# Tuning a nanobody against a SWIM-type domain protein

The target was a SWIM-type domain-containing protein from Desulfobacterales.

Target sequence: MTLSDNPFKELTWVDLMLWTNKRTVAAGKTFFQTKKVRQLAMTRTGGILAWVDAEEPFATRVEYNEGDLIAECTCQPLGNACIHAIAVIIEYIAHLKKQLDVPVAPPNDERFYLL

Starting nanobody, numbered sequentially like the target: EVQLVESGGGLVQAGDSLRLSCTASGRTDSIKTMAWFRQAPGKEREFVSVINVASGETDYADSVRGRFSISADSAKNTVYLQMNSLKPEDTAVYYCAVQVRFYPHLWYRPEKYDHWGQGTQVTVSS

This is the structural model for those sequences.
Amino acid sequence: MTLSDNPFKELTWVDLMLWTNKRTVAAGKTFFQTKKVRQLAMTRTGGILAWVDAEEPFATRVEYNEGDLIAECTCQPLGNACIHAIAVIIEYIAHLKKQLDVPVAPPNDERFYLL
Amino acid sequence: EVQLVESGGGLVQAGDSLRLSCTASGRTDSIKTMAWFRQAPGKEREFVSVINVASGETDYADSVRGRFSISADSAKNTVYLQMNSLKPEDTAVYYCAVQVRFYPHLWYRPEKYDHWGQGTQVTVSS
């Protein structure tokens, strides 16, 4: 199986660990489990966007660029991705598994300007 | 642009250990992952192990898990494959490969790797 209609759906825990590391994945899972991800939305390019509540709300965007997984967050992470990006991915996969709709963010969404 | 040279192959007995090296040169700052593949005569090239060169995170094919260990020395642009408890079934040409993009769950696919070494022969006699 080469590609799926939704590449986020095919992500595994090993993928996320190789992308970042074990500690980042564990922390991101905790943020998901404690319901820190809010206002999940799609971007026009098929990416995902959310607020993640930590010491302050962080705007987080994750998208594929020609197969490469790219994350941006207002926490200004040093590596490939932060714990917030992991949490957003898990939240999105959970939405897909429950067949819940994820709205498309409007063009004036403030998170686009913060990122 | 990235060039890879493997070394360390040879003829060993079952149960022995062997360490392969893969040294990268050229545009090494673009490398995201390095992997080992192997190919036995008449078989398809198969995934052995992968490492994220920045984080050090690794994964292995089930057939080598617990026996093989991949590591990196970034100062030398070199990746190693420590092969312990070798079996005749491990006999193959071992290839080093690199990706300059991260392709989730596709790192076991040889066609997703951008640059390859020439290979080094490992032969394990019973």

All structures and binding effects described here were predicted by computation and have not been tested in the laboratory.

## Trial 1: R101L

The modelled interface improved with R101L in the binder's CDR3, and this variant became the running best. Arginine had only grazed target Glu66 and Asp68, whereas leucine rested against Asp68. Binder Phe102 also gained contact with target Asp15, so the benefit may have come from how the whole loop settled.

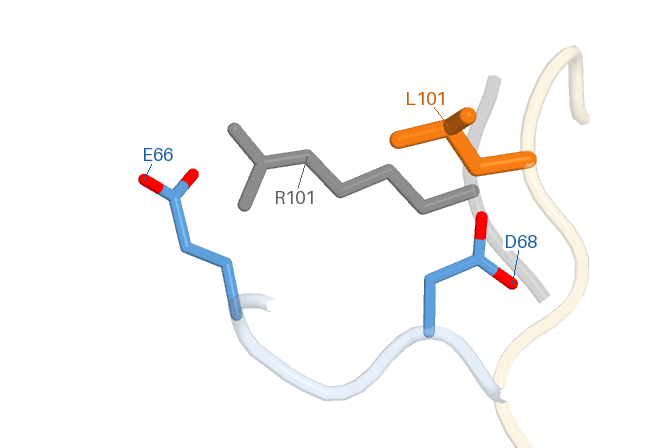
R101L beside target Glu66 and Asp68, with the old side chain gray, the new one orange and target residues blue. Each close-up shows one of several predicted models, with close polar atoms joined by dashes; the text goes by what most predictions agree on, which may be fewer bonds.

## Trial 2: L101W

L101W was predicted to destabilize the complex and was dropped. Leucine had lain against target Asp68, but tryptophan could not be placed reliably. Its rigid double ring may have been harder to accommodate.

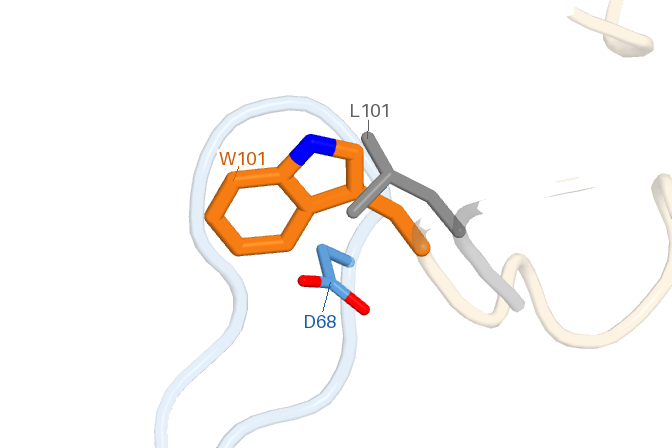
L101W near target Asp68.

## Trial 3: E57D

With E57D in CDR2, computed binding went down sharply, so glutamate stayed. Binder Glu57 had contacted target Met17, Asn21 and Lys22 and hydrogen-bonded to the Lys22 backbone. The variant's geometry was uncertain, but aspartate keeps the charge and is one carbon shorter, suggesting that reach mattered.

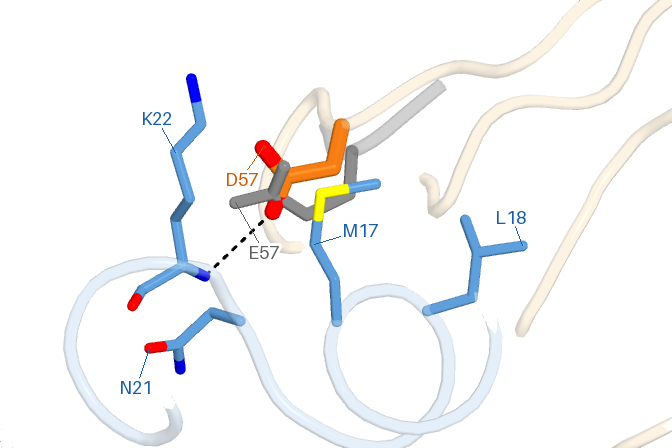
E57D with target Met17, Leu18, Asn21 and Lys22.

## Trial 4: V50R/D59Y/Y103M

The modelled interface deteriorated greatly with V50R/D59Y/Y103M, and the set was discarded. Binder Val50, Asp59 and Tyr103 had touched target Leu18, Val14 and Gly67, respectively. A long, charged arginine may have suited the hydrophobic Leu18 poorly, but no dependable arrangement emerged and no substitution could be blamed individually.

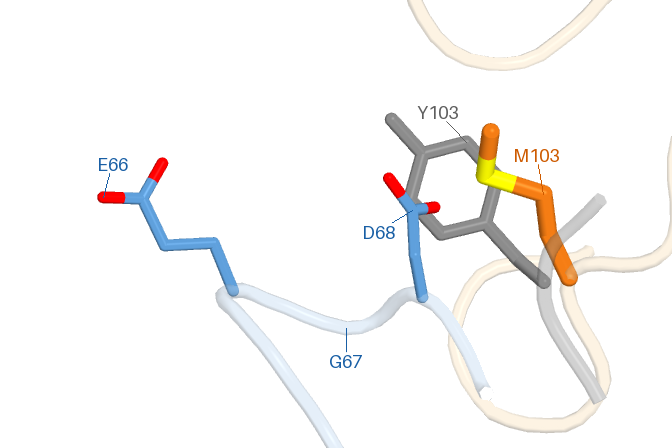
Y103M near target Glu66, Gly67 and Asp68.

## Trial 5: L101H/Y103K/W107H

L101H/Y103K/W107H was predicted to destabilize the complex severely and was rejected. Binder Leu101 and Tyr103 had met target Asp68 and Gly67, while binder Trp107 had covered target Val14 and Leu18 and hydrogen-bonded to Asp15. The new contacts were unresolved. Losing the broad indole against the target helix was one plausible cost.

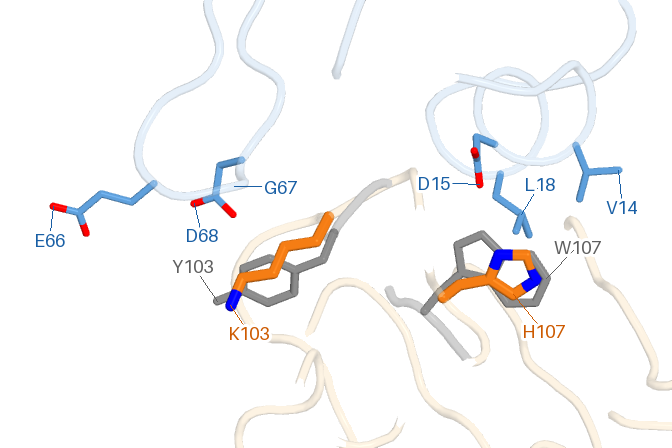
W107H and Y103K with target Val14, Asp15, Leu18 and Glu66 through Asp68.

## Trial 6: K32T

K32T in CDR1 sent computed binding down steeply and was not kept. Lysine had only brushed target Asn80, and threonine had no reliable placement, so the contacts did not explain so large a loss.

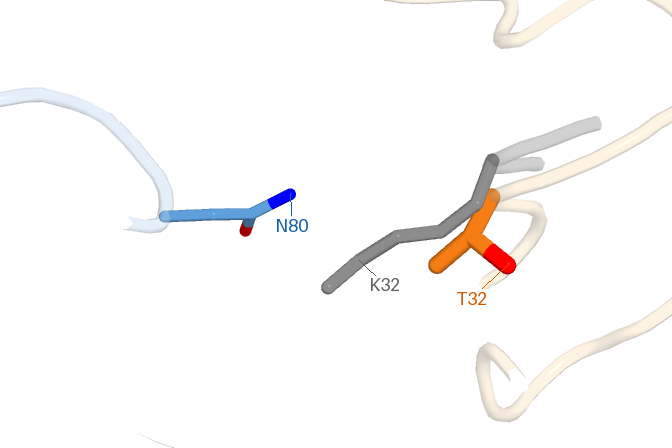
K32T near target Asn80.

## Trial 7: K32F/T33L/H105R

K32F/T33L/H105R was predicted to stabilize the complex and became the running best. Binder Phe32 lay against target Trp19 and Asn80, adding an aromatic contact that lysine had lacked. Binder position 33 had no consistent partner before or after.

Binder His105 had hydrogen-bonded to target Asp15 and to the backbones of Glu10 and Leu11. Arginine kept the bond from its own backbone to Asp15 and formed a salt bridge with Glu10. Both aromatic packing and charge pairing could have helped, but their shares were not separated.

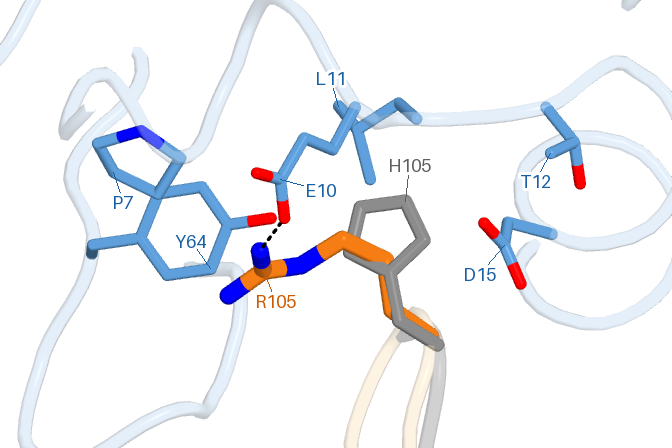
H105R among target Glu10, Leu11, Thr12 and Asp15.

## Trial 8: P104R

After P104R in CDR3, the modelled interface deteriorated badly, leaving the running best in place. Proline had nestled among target Leu11, Asp15, Tyr64 and Leu69. Arginine could not be positioned with confidence and was probably too large and polar for this mostly hydrophobic site.

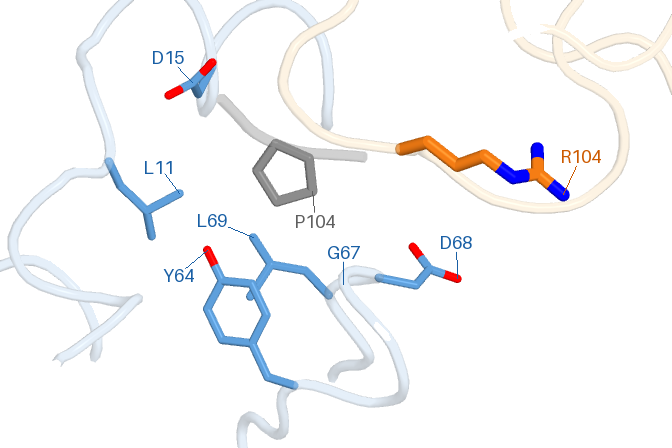
P104R overlaid on the earlier design's pose, with target Leu11, Asp15, Tyr64 and Leu69.

## Trial 9: P104A

Computed binding went up with P104A, which was carried forward. Alanine gave up target Leu11, kept contact with Asp15, Tyr64 and Leu69, and made a backbone-to-backbone hydrogen bond with target Gly67. Unlike proline, alanine has a backbone NH to donate, and its small size probably let that group approach. Binder Arg105 also gained a salt bridge with target Asp15.

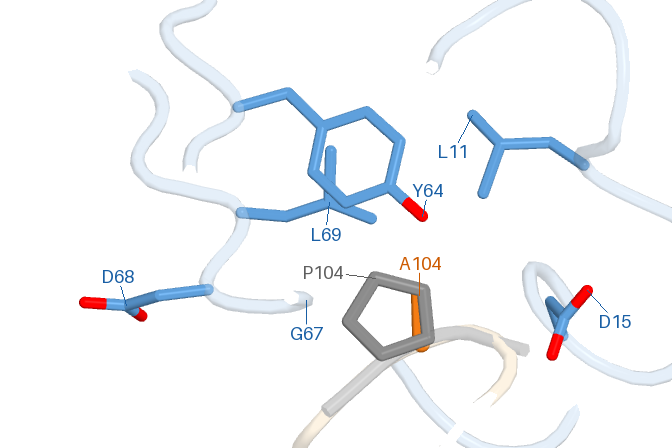
P104A with target Leu11, Asp15, Tyr64, Gly67 and Leu69.

## Trial 10: E57W

E57W was predicted to destabilize the complex strongly and was set aside. Glutamate had run alongside target Met17, Asn21 and Lys22, while tryptophan's position remained uncertain. An indole cannot replace a carboxylate as a hydrogen-bond acceptor, so the link to the Lys22 backbone was probably lost.

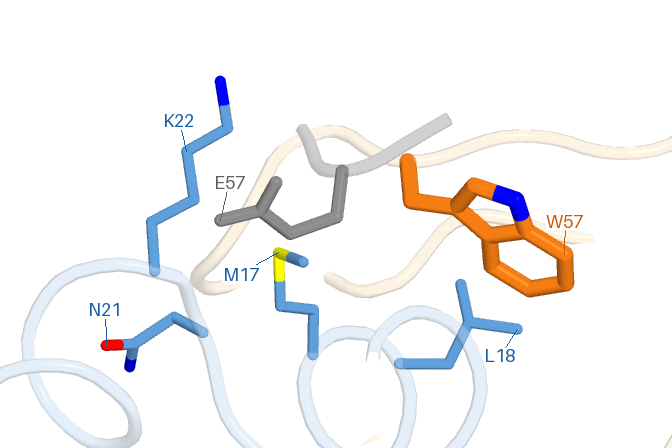
E57W beside target Met17, Leu18, Asn21 and Lys22.

## Trial 11: F102E

F102E in CDR3 drove computed binding far down, and phenylalanine was retained. Its ring had sat against target Asp15, Leu18 and Trp19. No trustworthy geometry emerged for glutamate, which likely sacrificed hydrophobic contact and brought a negative charge near Asp15.

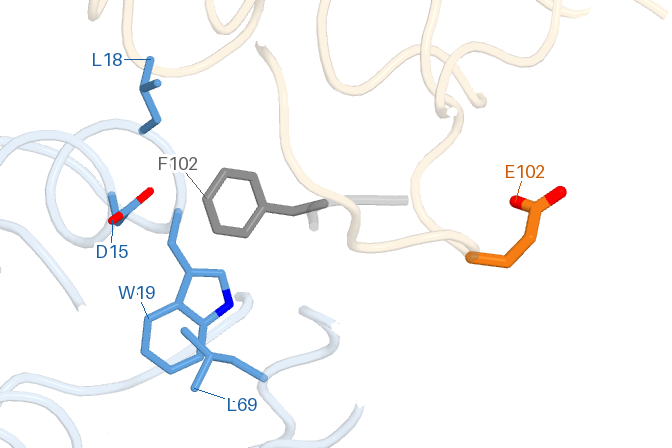
F102E overlaid on the earlier design's pose, with target Asp15, Leu18, Trp19 and Leu69.

## Trial 12: V50W/S55H/F102Y

With V50W/S55H/F102Y, the modelled interface deteriorated sharply, and none of the three was kept. Binder Val50 and Phe102 had shared target Leu18, while binder Ser55 had skimmed target Thr20 and Asn21. Every replacement was larger, so crowding was plausible, but the new contacts could not be established.

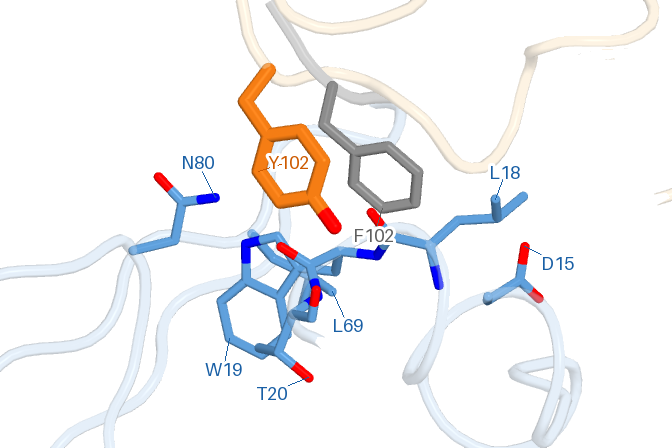
F102Y overlaid on the earlier design's pose, near target Asp15, Leu18, Trp19 and Thr20.

## Trial 13: S55A/T58V/R105Y

Computed binding went down with S55A/T58V/R105Y, so the running best stood. Binder positions 55 and 58 remained in only marginal contact. Binder Tyr105 touched target Leu3, Glu10, Leu11 and Tyr64 and kept its backbone bond to Asp15, but lacked arginine's salt bridge to Asp15 and hydrogen bond to the Glu10 backbone. Those polar losses may have outweighed the new packing, which included binder Glu57 against target Leu18.

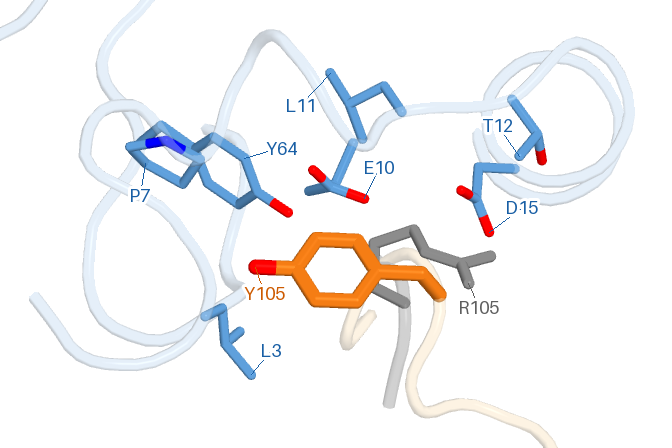
R105Y among target Leu3, Glu10, Leu11, Asp15 and Tyr64.

## Trial 14: T58S/L101R

T58S/L101R improved the modelled interface and became the running best. Binder Thr58 had grazed target Leu18, and serine stayed peripheral near Met17 and Leu18. Binder Leu101 no longer had a steady partner, whereas the restored arginine formed a salt bridge with target Asp68.

That bridge had been absent from the starting design, so the intervening substitutions may have repositioned the loop. This would reconcile the result with trial 1, although a contribution from Ser58 could not be excluded.

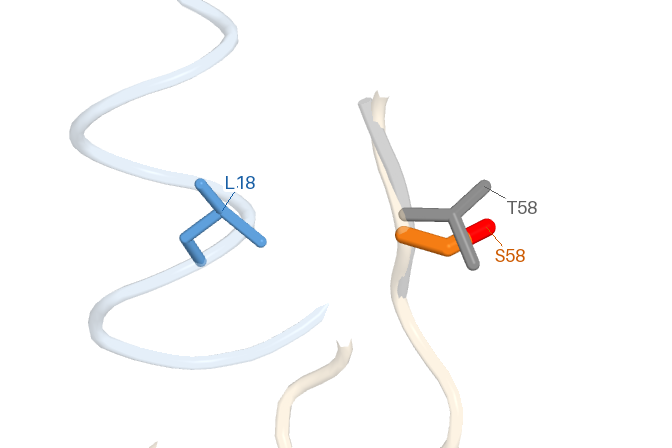
T58S near target Leu18.

## Trial 15: A104R

A104R was predicted to destabilize the complex greatly and was dropped. Alanine had touched target Asp15 and Tyr64 and bonded to the Gly67 backbone. As in trial 8, arginine had no well-defined placement, again suggesting limited room.

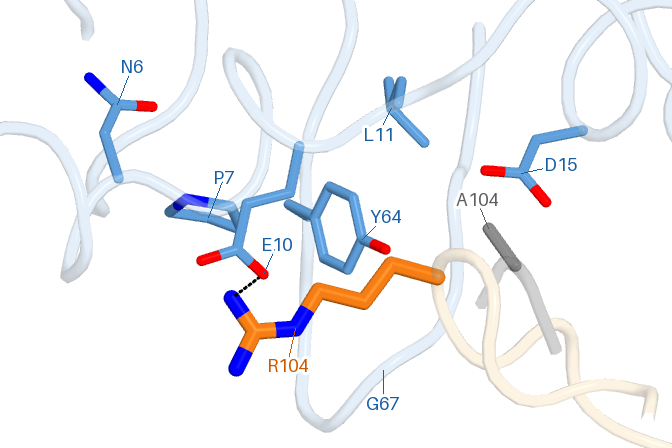
A104R with target Glu10, Leu11, Asp15, Tyr64 and Gly67.

## Trial 16: F102M/R105F

The modelled interface deteriorated severely with F102M/R105F, and the pair was rejected. Binder Met102 kept target Trp19 but lost Asp15 and Leu18. Binder Phe105 met target Pro7, Leu11 and Tyr64 without arginine's hydrogen bonds or salt bridge. Between them, binder Ala104 lost its contact with target Asp15 and its bond to Gly67, suggesting that the disruption spread along the loop.

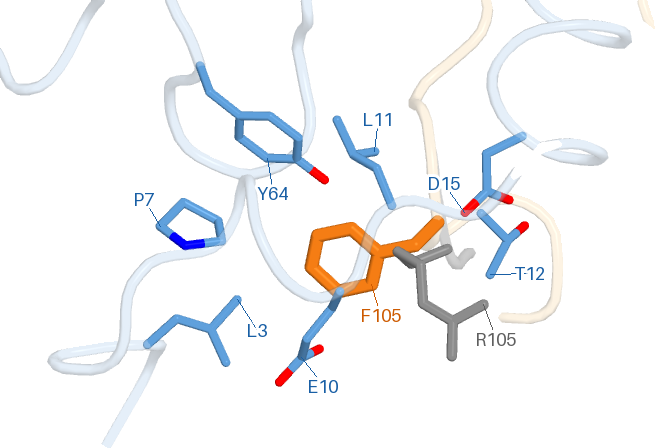
R105F among target Pro7, Glu10, Leu11, Asp15 and Tyr64.

## Trial 17: E57R/D59E

E57R/D59E brought computed binding down by a large margin and was not adopted. Binder Arg57 touched target Met17 and Leu18 but lost Asn21 and Lys22, including the backbone hydrogen bond. Binder Glu59 still met target Val14, as aspartate had. The charge reversal at 57 seemed the likelier cause, though it was not tested alone.

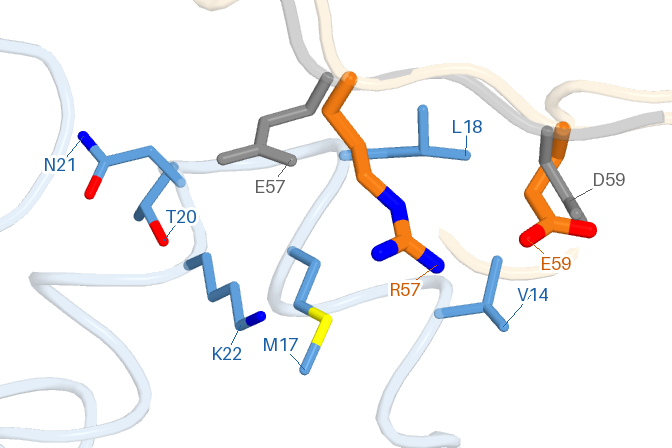
E57R/D59E with target Val14, Met17, Leu18, Asn21 and Lys22.

## The final design and what this target favors

The overall best was the design from trial 14, which differed from the start by K32F/T33L/T58S/P104A/H105R. Its computed binding was far higher than the starting nanobody's, and its interface was predicted with confidence.

Final sequence: EVQLVESGGGLVQAGDSLRLSCTASGRTDSIFLMAWFRQAPGKEREFVSVINVASGESDYADSVRGRFSISADSAKNTVYLQMNSLKPEDTAVYYCAVQVRFYARLWYRPEKYDHWGQGTQVTVSS

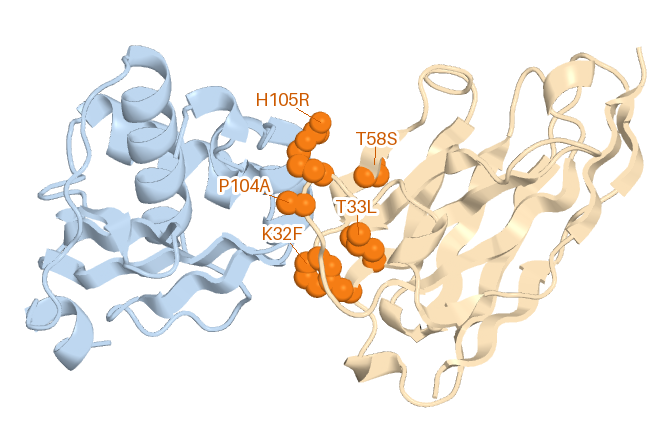
The final complex, with the target pale blue, the binder pale orange and side chains that differ from the start as orange spheres.

The predictions favored hydrophobic cover for target Val14, Leu18 and Trp19, supplied by a compact binder Val50 and aromatic Phe32, Phe102 and Trp107. They also favored designs with binder arginines at 105 and, once the other changes were present, at 101, pairing with target Asp15 and Asp68, respectively. Much of this evidence came from combined substitutions. Single substitutions more directly supported Phe102, a small alanine at binder 104 whose backbone could reach target Gly67, and glutamate at binder 57 to accept a hydrogen bond from the target Lys22 backbone.

On the binder, the predictions argued against shortening or replacing Glu57, putting a negative charge at 102, and placing threonine at 32, tryptophan at 101 or arginine at 104. They also disfavored the combinations that traded the polar contacts of Arg105 for aromatic packing.